# Design review: a minibinder against a Bacillales DUF1885 protein

The starting design was a 70-residue, four-helix minibinder set against a largely helical surface of a DUF1885 domain-containing protein from Bacillales.

Target sequence: MNRSIFVKLVKGSKQSEISLQQVKDLLHKYIEIFNKDGEQFDWDGYHNAVFPYNLEIKKEDDTEYLYLNAKDPLYNYILIGVGTEGDSSFIQIVIPDEDHCTIGDRQKAVEFARYLGKQLKAEVKLFNDRVMYFNPRK

Starting binder sequence: QSLADYEALFERGFNAGYRPLLLLFYHRGLISAEQRERLLQRFDAVDPEDEEAQRRVFQRTIAILRRIEQ

Predicted complex (target, then binder):
């Protein structure tokens, strides 16, 4: 099973490079947007449903990444890193292997990829190799 | 709070909008525990990469809520 989604910064994207801190900031914005929407419902449970992970920065073998550790049994974890391909950056979203992956993690990985793709006007290569385009087409 | 508000939240958040909204509907007594579980199972059976299929599941939920309001 393909375990990664790639959010690729291409010509027409909002920027050509991205840092791990910028990805973290975009995820905090994701949380803020949906928590603000949830305020109209006066229900704290909405927040936990929107972002069912605790977000940590981890470092292994001189590589930093975001570790999204589940707060809810429907989820396990998601890893998010950044990398470069030629002159451009990409974000890589990784779900657990088959023995540990949940439908929840898979659903959220796609949701994060769509969000990041829209925010960055990027190309998103999904688990099934389909590509979503959020950049101006020229 | 109207059904249109829920539809707008779904479109803004897509999958992030559906599961939180379904849990909210249950929290507010708009659907039963059985309806919640059936709808969650239906949503979880859809390939997350198939946006049209996920949208169809959401629209079915809205249709159920419209019938209850009548």
């Amino acid at each position: 099973m393909n375990r990664s989604i790639f959010v690729k910064l291409v010509k027409g994207s909002k920027q050509s490079e991205i840092s791990l801190q910028q990805v973290k900031d975009l995820l905090h914005k994701y949380i803020e947007i949906f928590n603000k929407d949830g305020e109209q419902f006066d229900w704290d449970g909405y927040h936990n449903a929107v972002f069912p992970y605790n977000l940590e920065i981890k470092k292994e073998d001189d590589t930093e990444y975001l570790y999204l550790n589940a707060k809810d049994p429907l989820y396990n974890y998601i890893l998010i890193g950044v990398g470069t391909e030629g002159d451009s950056s990409f974000i890589q979203i990784v779900i657990p292997d088959e023995d540990h992956c949940t439908i929840g993690d898979r659903q959220k990985a796609v949701e994060f990829a769509r969000y990041l793709g829209k925010q960055l006007k990027a190309e998103v290569k999904l688990f099934n190799d389909r590509v979503m385009y959020f950049n101006p087409r020229k | 709070q109207s059904l249109a508000d829920y539809e707008a939240l779904f479109e803004r958040g897509f999958n992030a909008g559906y599961r939180p909204l379904l849990l909210l509907f249950y929290h507010r007594g708009l659907i039963s525990a059985e309806q919640r579980e059936r709808l969650l199972q239906r949503f979880d059976a859809v390939d997350p990469e198939d946006e049209e299929a996920q949208r169809r599941v959401f629209q079915r939920t809205i249709a159920i809520l419209r019938r209850i309001e009548q």

Binder helices 1 and 2 lay against an aromatic patch formed by target F34, F41, W43 and Y46, with salt bridging nearby between binder R12 and target D37. The start of helix 2, helix 3 and the loop after it met a more polar target helix bearing R106, Q107, E111 and R114. From that loop, binder E49 reached target F127 and N128.

All structures and binding changes described here are computational predictions, not experimental observations. Each mutant was compared with the baseline, the best design up to that point, and mutations were carried forward only where stated.

## 1. Position 1

Q1->N left the modelled interface essentially unchanged. At the binder's N-terminus, the shorter amide touched target F41 just as glutamine had.

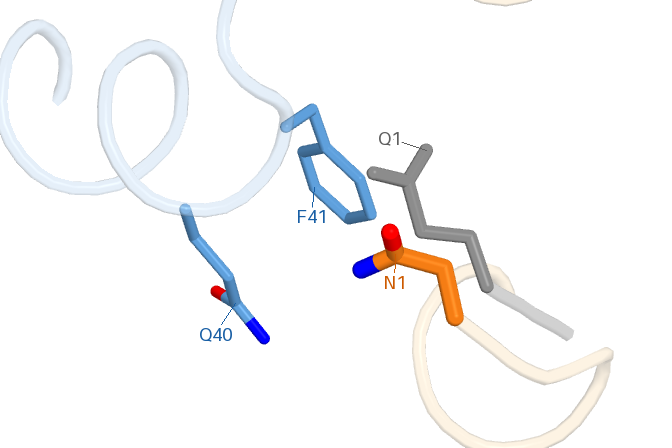
Q1->N beside target Q40 and F41, with the old side chain in gray, the new one in orange and target residues in blue. Throughout, dashed lines are the polar contacts of just the one model drawn; only those that persist from model to model count as bonds in the text.

## 2. Positions 9 and 24

L9->Y with L24->H made no appreciable difference to the modelled interface. In binder helix 1, tyrosine kept leucine's contacts with target D37 and F41. In helix 2, histidine gave up target F41 but stayed against W43, which binder P20 now also touched.

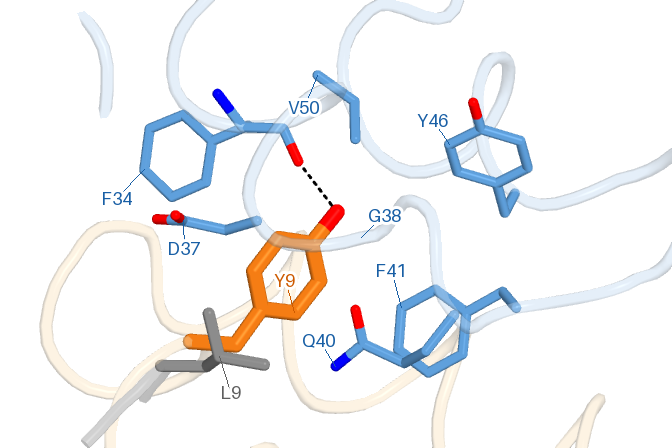
L9->Y among target F34, D37, F41 and Y46.

## 3. Positions 1 and 49

With Q1->H and E49->F, the modelled interface deteriorated sharply, and the binder could not be placed reliably. Binder Q1 had only rested against target F41, whereas E49 had formed a salt bridge with target R106 and hydrogen bonds to the backbone of F127 and N128. A phenyl ring can do neither, making E49->F the likelier cause, though it was not tested alone.

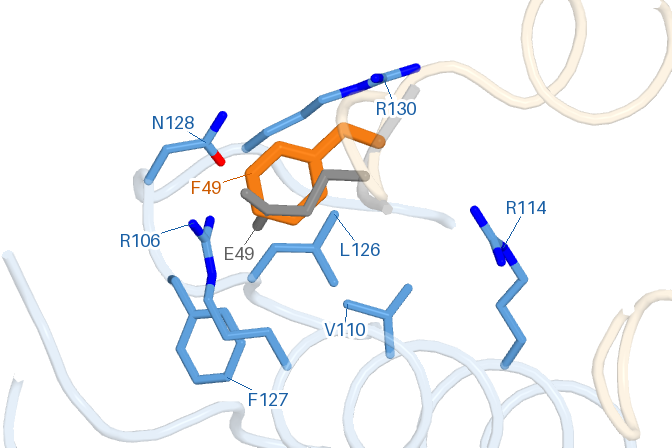
E49->F near target R106, F127 and N128.

## 4. Positions 49 and 51

The modelled interface held level under E49->D and E51->Q. The shorter aspartate lost the salt bridge to target R106 but kept the backbone hydrogen bonds to F127 and N128, suggesting that these mattered more. Binder Q51, in helix 4, turned a glancing contact with target R114 into a hydrogen bond, while the binder's N-terminal region left target F41.

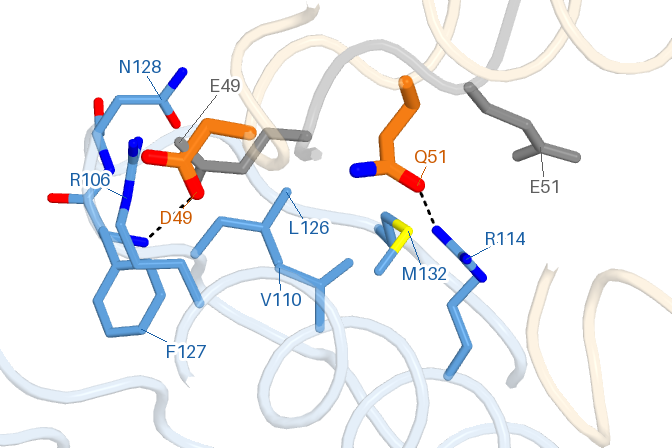
E49->D and E51->Q with target R106, R114, F127 and N128.

## 5. Position 54

Q54->Y caused the modelled interface to deteriorate. The glutamine in binder helix 4 had hydrogen-bonded to target R114, while tyrosine only grazed Q107. The backbone of binder P48 also lost its bond to R114, so the ring may have been awkwardly bulky here.

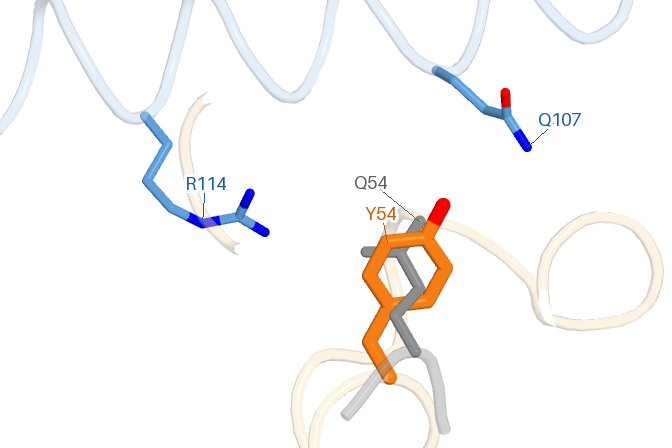
Q54->Y beside target Q107 and R114.

## 6. Positions 1 and 51

Pairing Q1->N with E51->Q had no clear effect on the modelled interface. Binder N1 stayed on target F41, and Q51 settled against target R114. The bond between R114 and the binder's P48 backbone disappeared without evident cost.

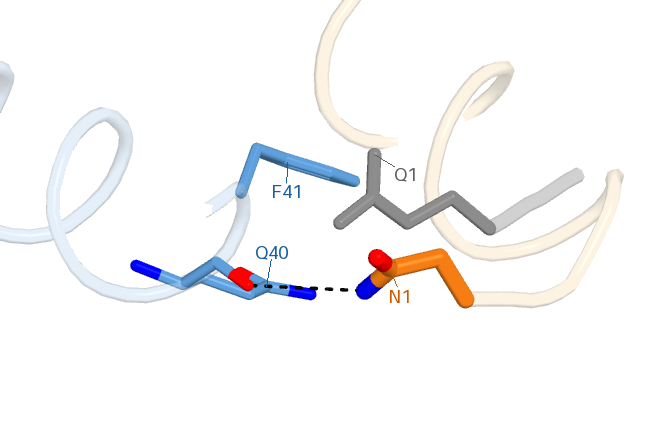
Q1->N next to target Q40 and F41.

## 7. Position 9

L9->Y alone left the modelled interface about where it was. The ring met the same target residues as leucine, D37 and F41, so its extra size and hydroxyl apparently added nothing.

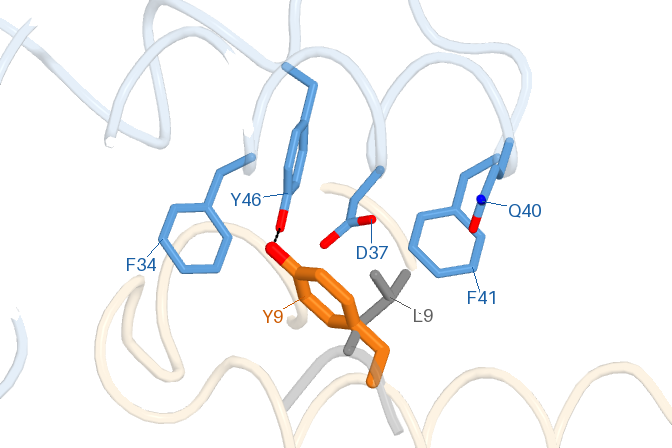
L9->Y with target F34, D37, F41 and Y46.

## 8. Positions 6 and 27

The modelled interface deteriorated when Y6->M was combined with H27->M. Binder M6 lost tyrosine's contact with target F41, and binder Q1 and L9 came away too. M27 touched target F41 and W43 but lacked histidine's hydrogen bond to W43. Either loss could have contributed.

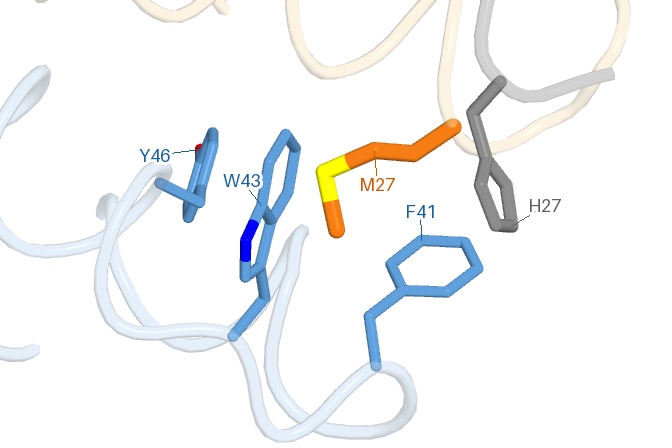
H27->M near target F41, W43 and Y46, with the old binder superposed on the new pose.

## 9. Position 23

L23->E was neutral for the modelled interface. Glutamate in binder helix 2 still lay against target W43, perhaps using its methylene groups while leaving its charge exposed. Elsewhere, binder R28 gained a salt bridge to target D42 and binder P48 lost contact with V110 and R114.

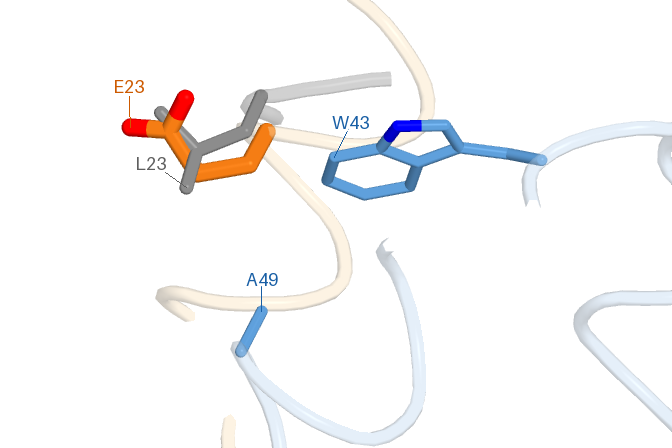
L23->E beside target W43 and A49.

## 10. Positions 14 and 24

Under F14->S and L24->G, the modelled interface deteriorated. The binder shifted, with position 14 moving from target R114 to F34. G24 kept none of leucine's contacts with target F41 and W43, and binder P20 left target Y46. Glycine offers no side chain and tends to destabilize helices, a plausible explanation that this double mutant could not isolate.

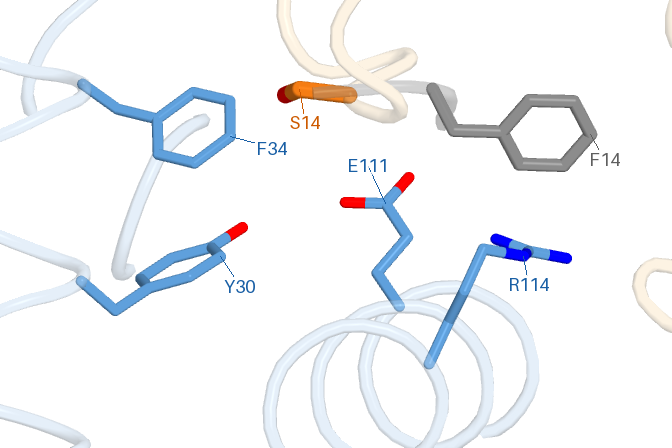
F14->S with target Y30, F34, E111 and R114.

## 11. Positions 19 and 20

R19->Y together with P20->Y made the modelled interface deteriorate severely. No dependable bound arrangement emerged. In binder helix 2, R19 had touched target L74, and P20 had nestled among Y46, A49 and V50. A tyrosine probably overfilled proline's niche, though either mutation may have been responsible.

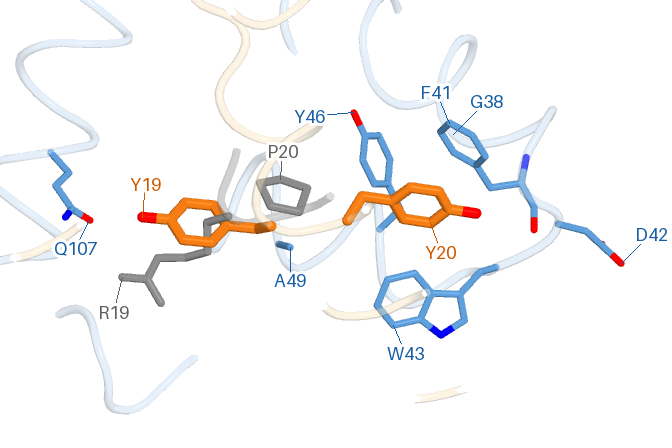
R19->Y and P20->Y near target W43, Y46, A49 and Q107, with the mutant superposed on the earlier design's pose.

## 12. Positions 27 and 49

After H27->Y and E49->Y, the modelled interface deteriorated greatly. The binder's placement became uncertain. The mutations replaced the histidine bonded to target W43 and the carboxylate bonded to F127 and N128. As in mutant 3, an aromatic at binder position 49 was the suspect, again without a separate test.

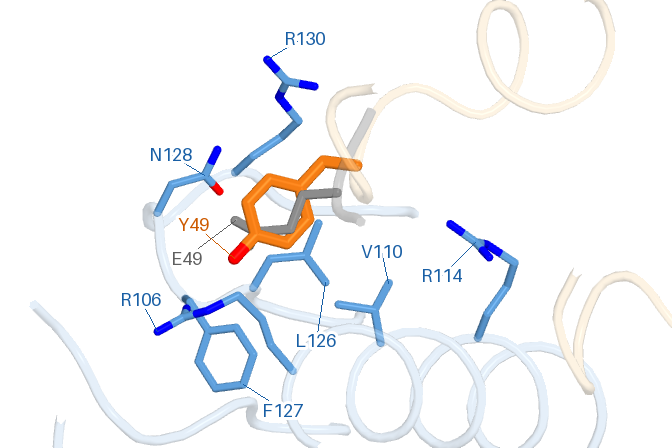
E49->Y near target R106, F127 and N128.

## 13. Position 21

L21->V led the modelled interface to deteriorate. Leucine in binder helix 2 had reached target F41, but valine only brushed Y46, and binder F14 and P48 lost contact with target R114. Valine's shorter reach and poorer fit to helices may both have counted.

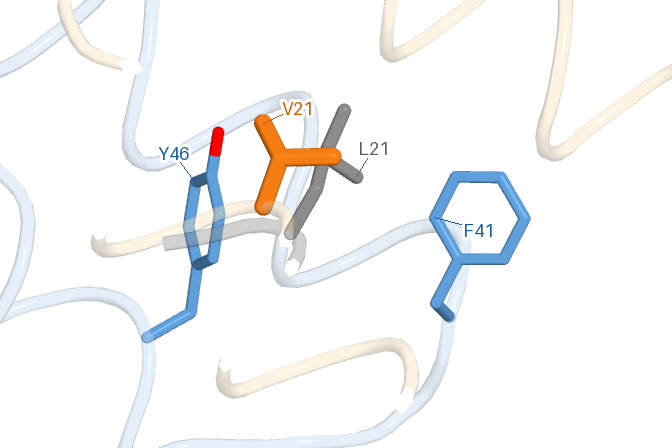
L21->V with target F41 and Y46.

## 14. Position 48

The modelled interface deteriorated drastically with P48->W. No credible complex was predicted. This binder loop proline had fitted against target I103, R106, Q107 and V110, a site probably too tight for an indole.

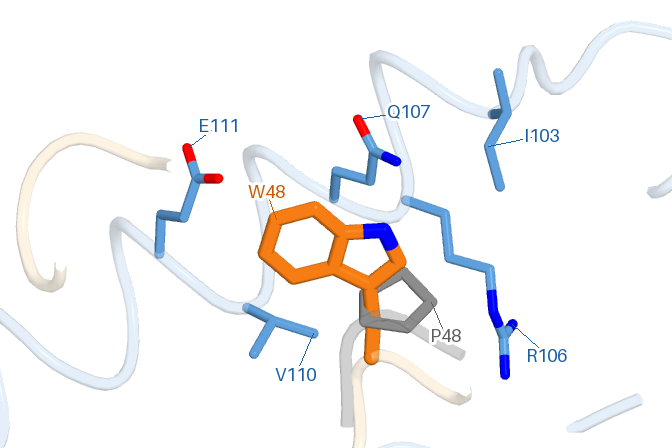
P48->W against target I103, R106, Q107 and V110.

## 15. Positions 14 and 54

F14->Y plus Q54->K left the modelled interface much the same. Binder Y14 stayed against target R114, while K54 lost the hydrogen bond to R114 and only skimmed V110. Binder R28 gained a salt bridge to target D42 as E49 lost its own to R106. Losing the Q54 bond was therefore probably not the whole explanation for mutant 5.

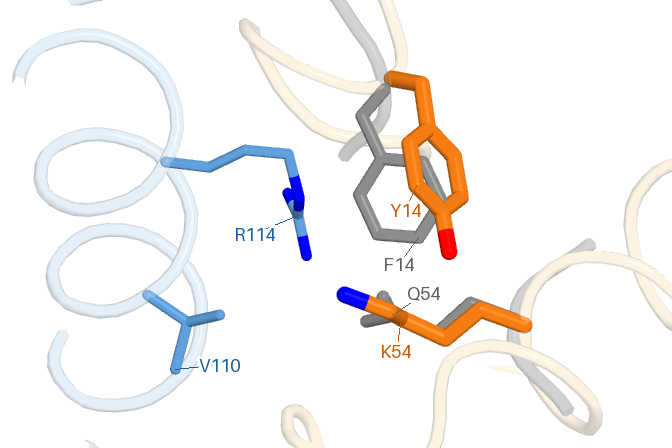
F14->Y and Q54->K beside target V110 and R114.

## 16. Position 15

With N15->S, the modelled interface improved greatly, and this mutant became the baseline. Asparagine, near the start of binder helix 2, had hydrogen-bonded to target E111. Serine bonded to E111 through both its side chain and its backbone, and touched Q107. Binder F14 also gained contact with E111, and binder E51 with target R114. The smaller residue probably let the helix end, with its free backbone NH groups, sit closer to the carboxylate.

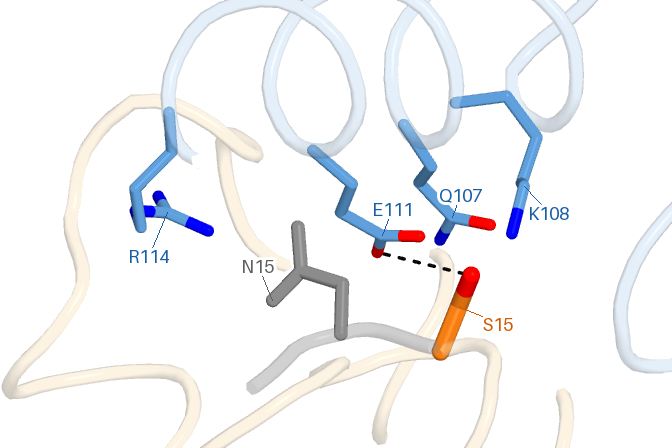
N15->S with target Q107, K108, E111 and R114.

## 17. Position 9

On the S15 baseline, L9->Y made the modelled interface deteriorate. Tyrosine kept target D37 and traded F34 for a hydrogen bond to Y46, but binder S15 lost its backbone bond to target E111 and its contact with Q107. A mutation that had been neutral earlier thus seemed to disturb the arrangement that serine had brought.

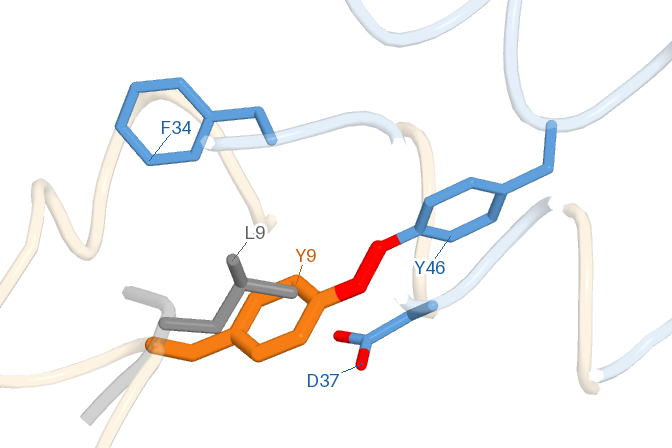
L9->Y among target F34, D37 and Y46.

## 18. Position 48

P48->A made the modelled interface deteriorate steeply. Alanine retained target R106 and Q107 but missed the nonpolar I103 and V110, and neighbouring binder D47 lost its salt bridge to R106. Since tryptophan had also fared badly, proline probably supplied both the fitting size and a stiff loop.

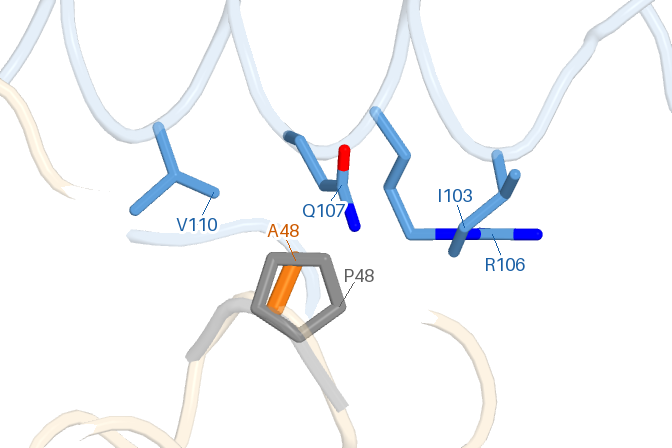
P48->A against target I103, R106, Q107 and V110.

## 19. Positions 14 and 24

F14->P with L24->A improved the modelled interface, and both were carried forward. Binder P14 kept contact with target E111 and gave up R114, which regained its bond to the binder's P48 backbone. A24 touched target W43 where leucine had touched F41, and binder L23 reached target G45. Proline suits a helix's first turn and alanine, unlike glycine, favors helices, but their contributions could not be separated.

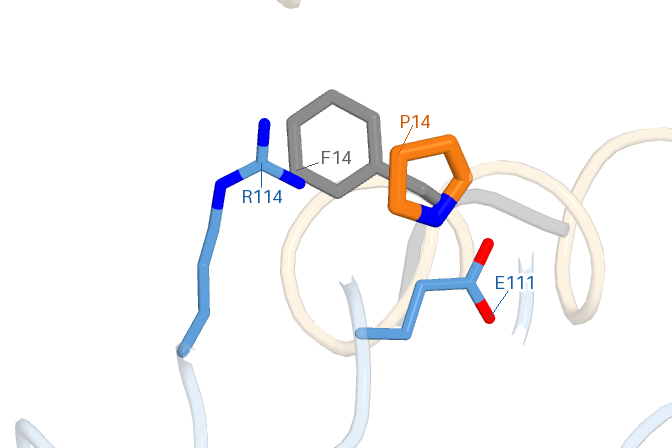
F14->P beside target E111 and R114.

## The final design and what the target wants

Mutant 19 was the best overall, carrying F14->P, N15->S and L24->A. Its modelled interface was predicted with confidence and was greatly improved over the start.

Final binder sequence: QSLADYEALFERGPSAGYRPLLLAFYHRGLISAEQRERLLQRFDAVDPEDEEAQRRVFQRTIAILRRIEQ

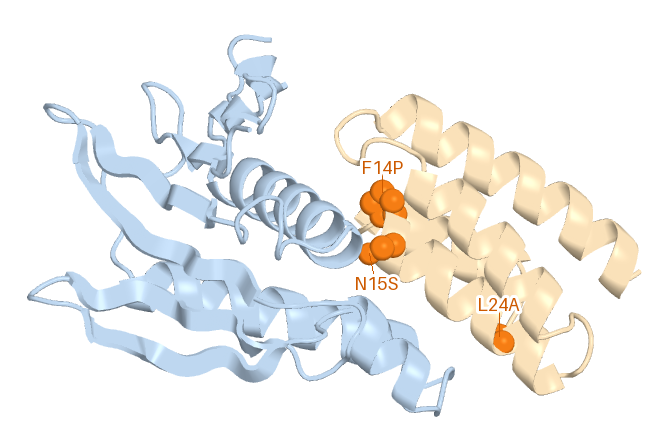
The whole final complex, with the target in pale blue, the binder in pale orange and side chains that differ from the start as orange spheres.

Along the target's polar helix, the predictions favored a small hydrogen-bonding serine at binder position 15, facing E111, and proline at 48, against I103 and V110. Both a larger and a smaller replacement for that proline were very costly. At binder position 49 they favored a carboxylate able to reach the backbone of target F127 and N128, while its salt bridge to R106 appeared dispensable.

At the target's aromatic patch, the predictions favored compact residues in binder helix 2: proline at 20 and, alongside P14, alanine at 24. They also supported keeping leucine at binder positions 9 and 21. Positions 1, 23 and 51 tolerated the polar substitutions tried, Q1->N, L23->E and E51->Q.

Added bulk never produced a predicted gain. The modelling argued directly against tryptophan or alanine at binder position 48, valine at 21, tyrosine at 54, and tyrosine at 9 once S15 was present. On the weaker evidence of double mutants, it also argued against aromatics at 20 and 49, glycine at 24, and replacing Y6 and H27 together with methionine.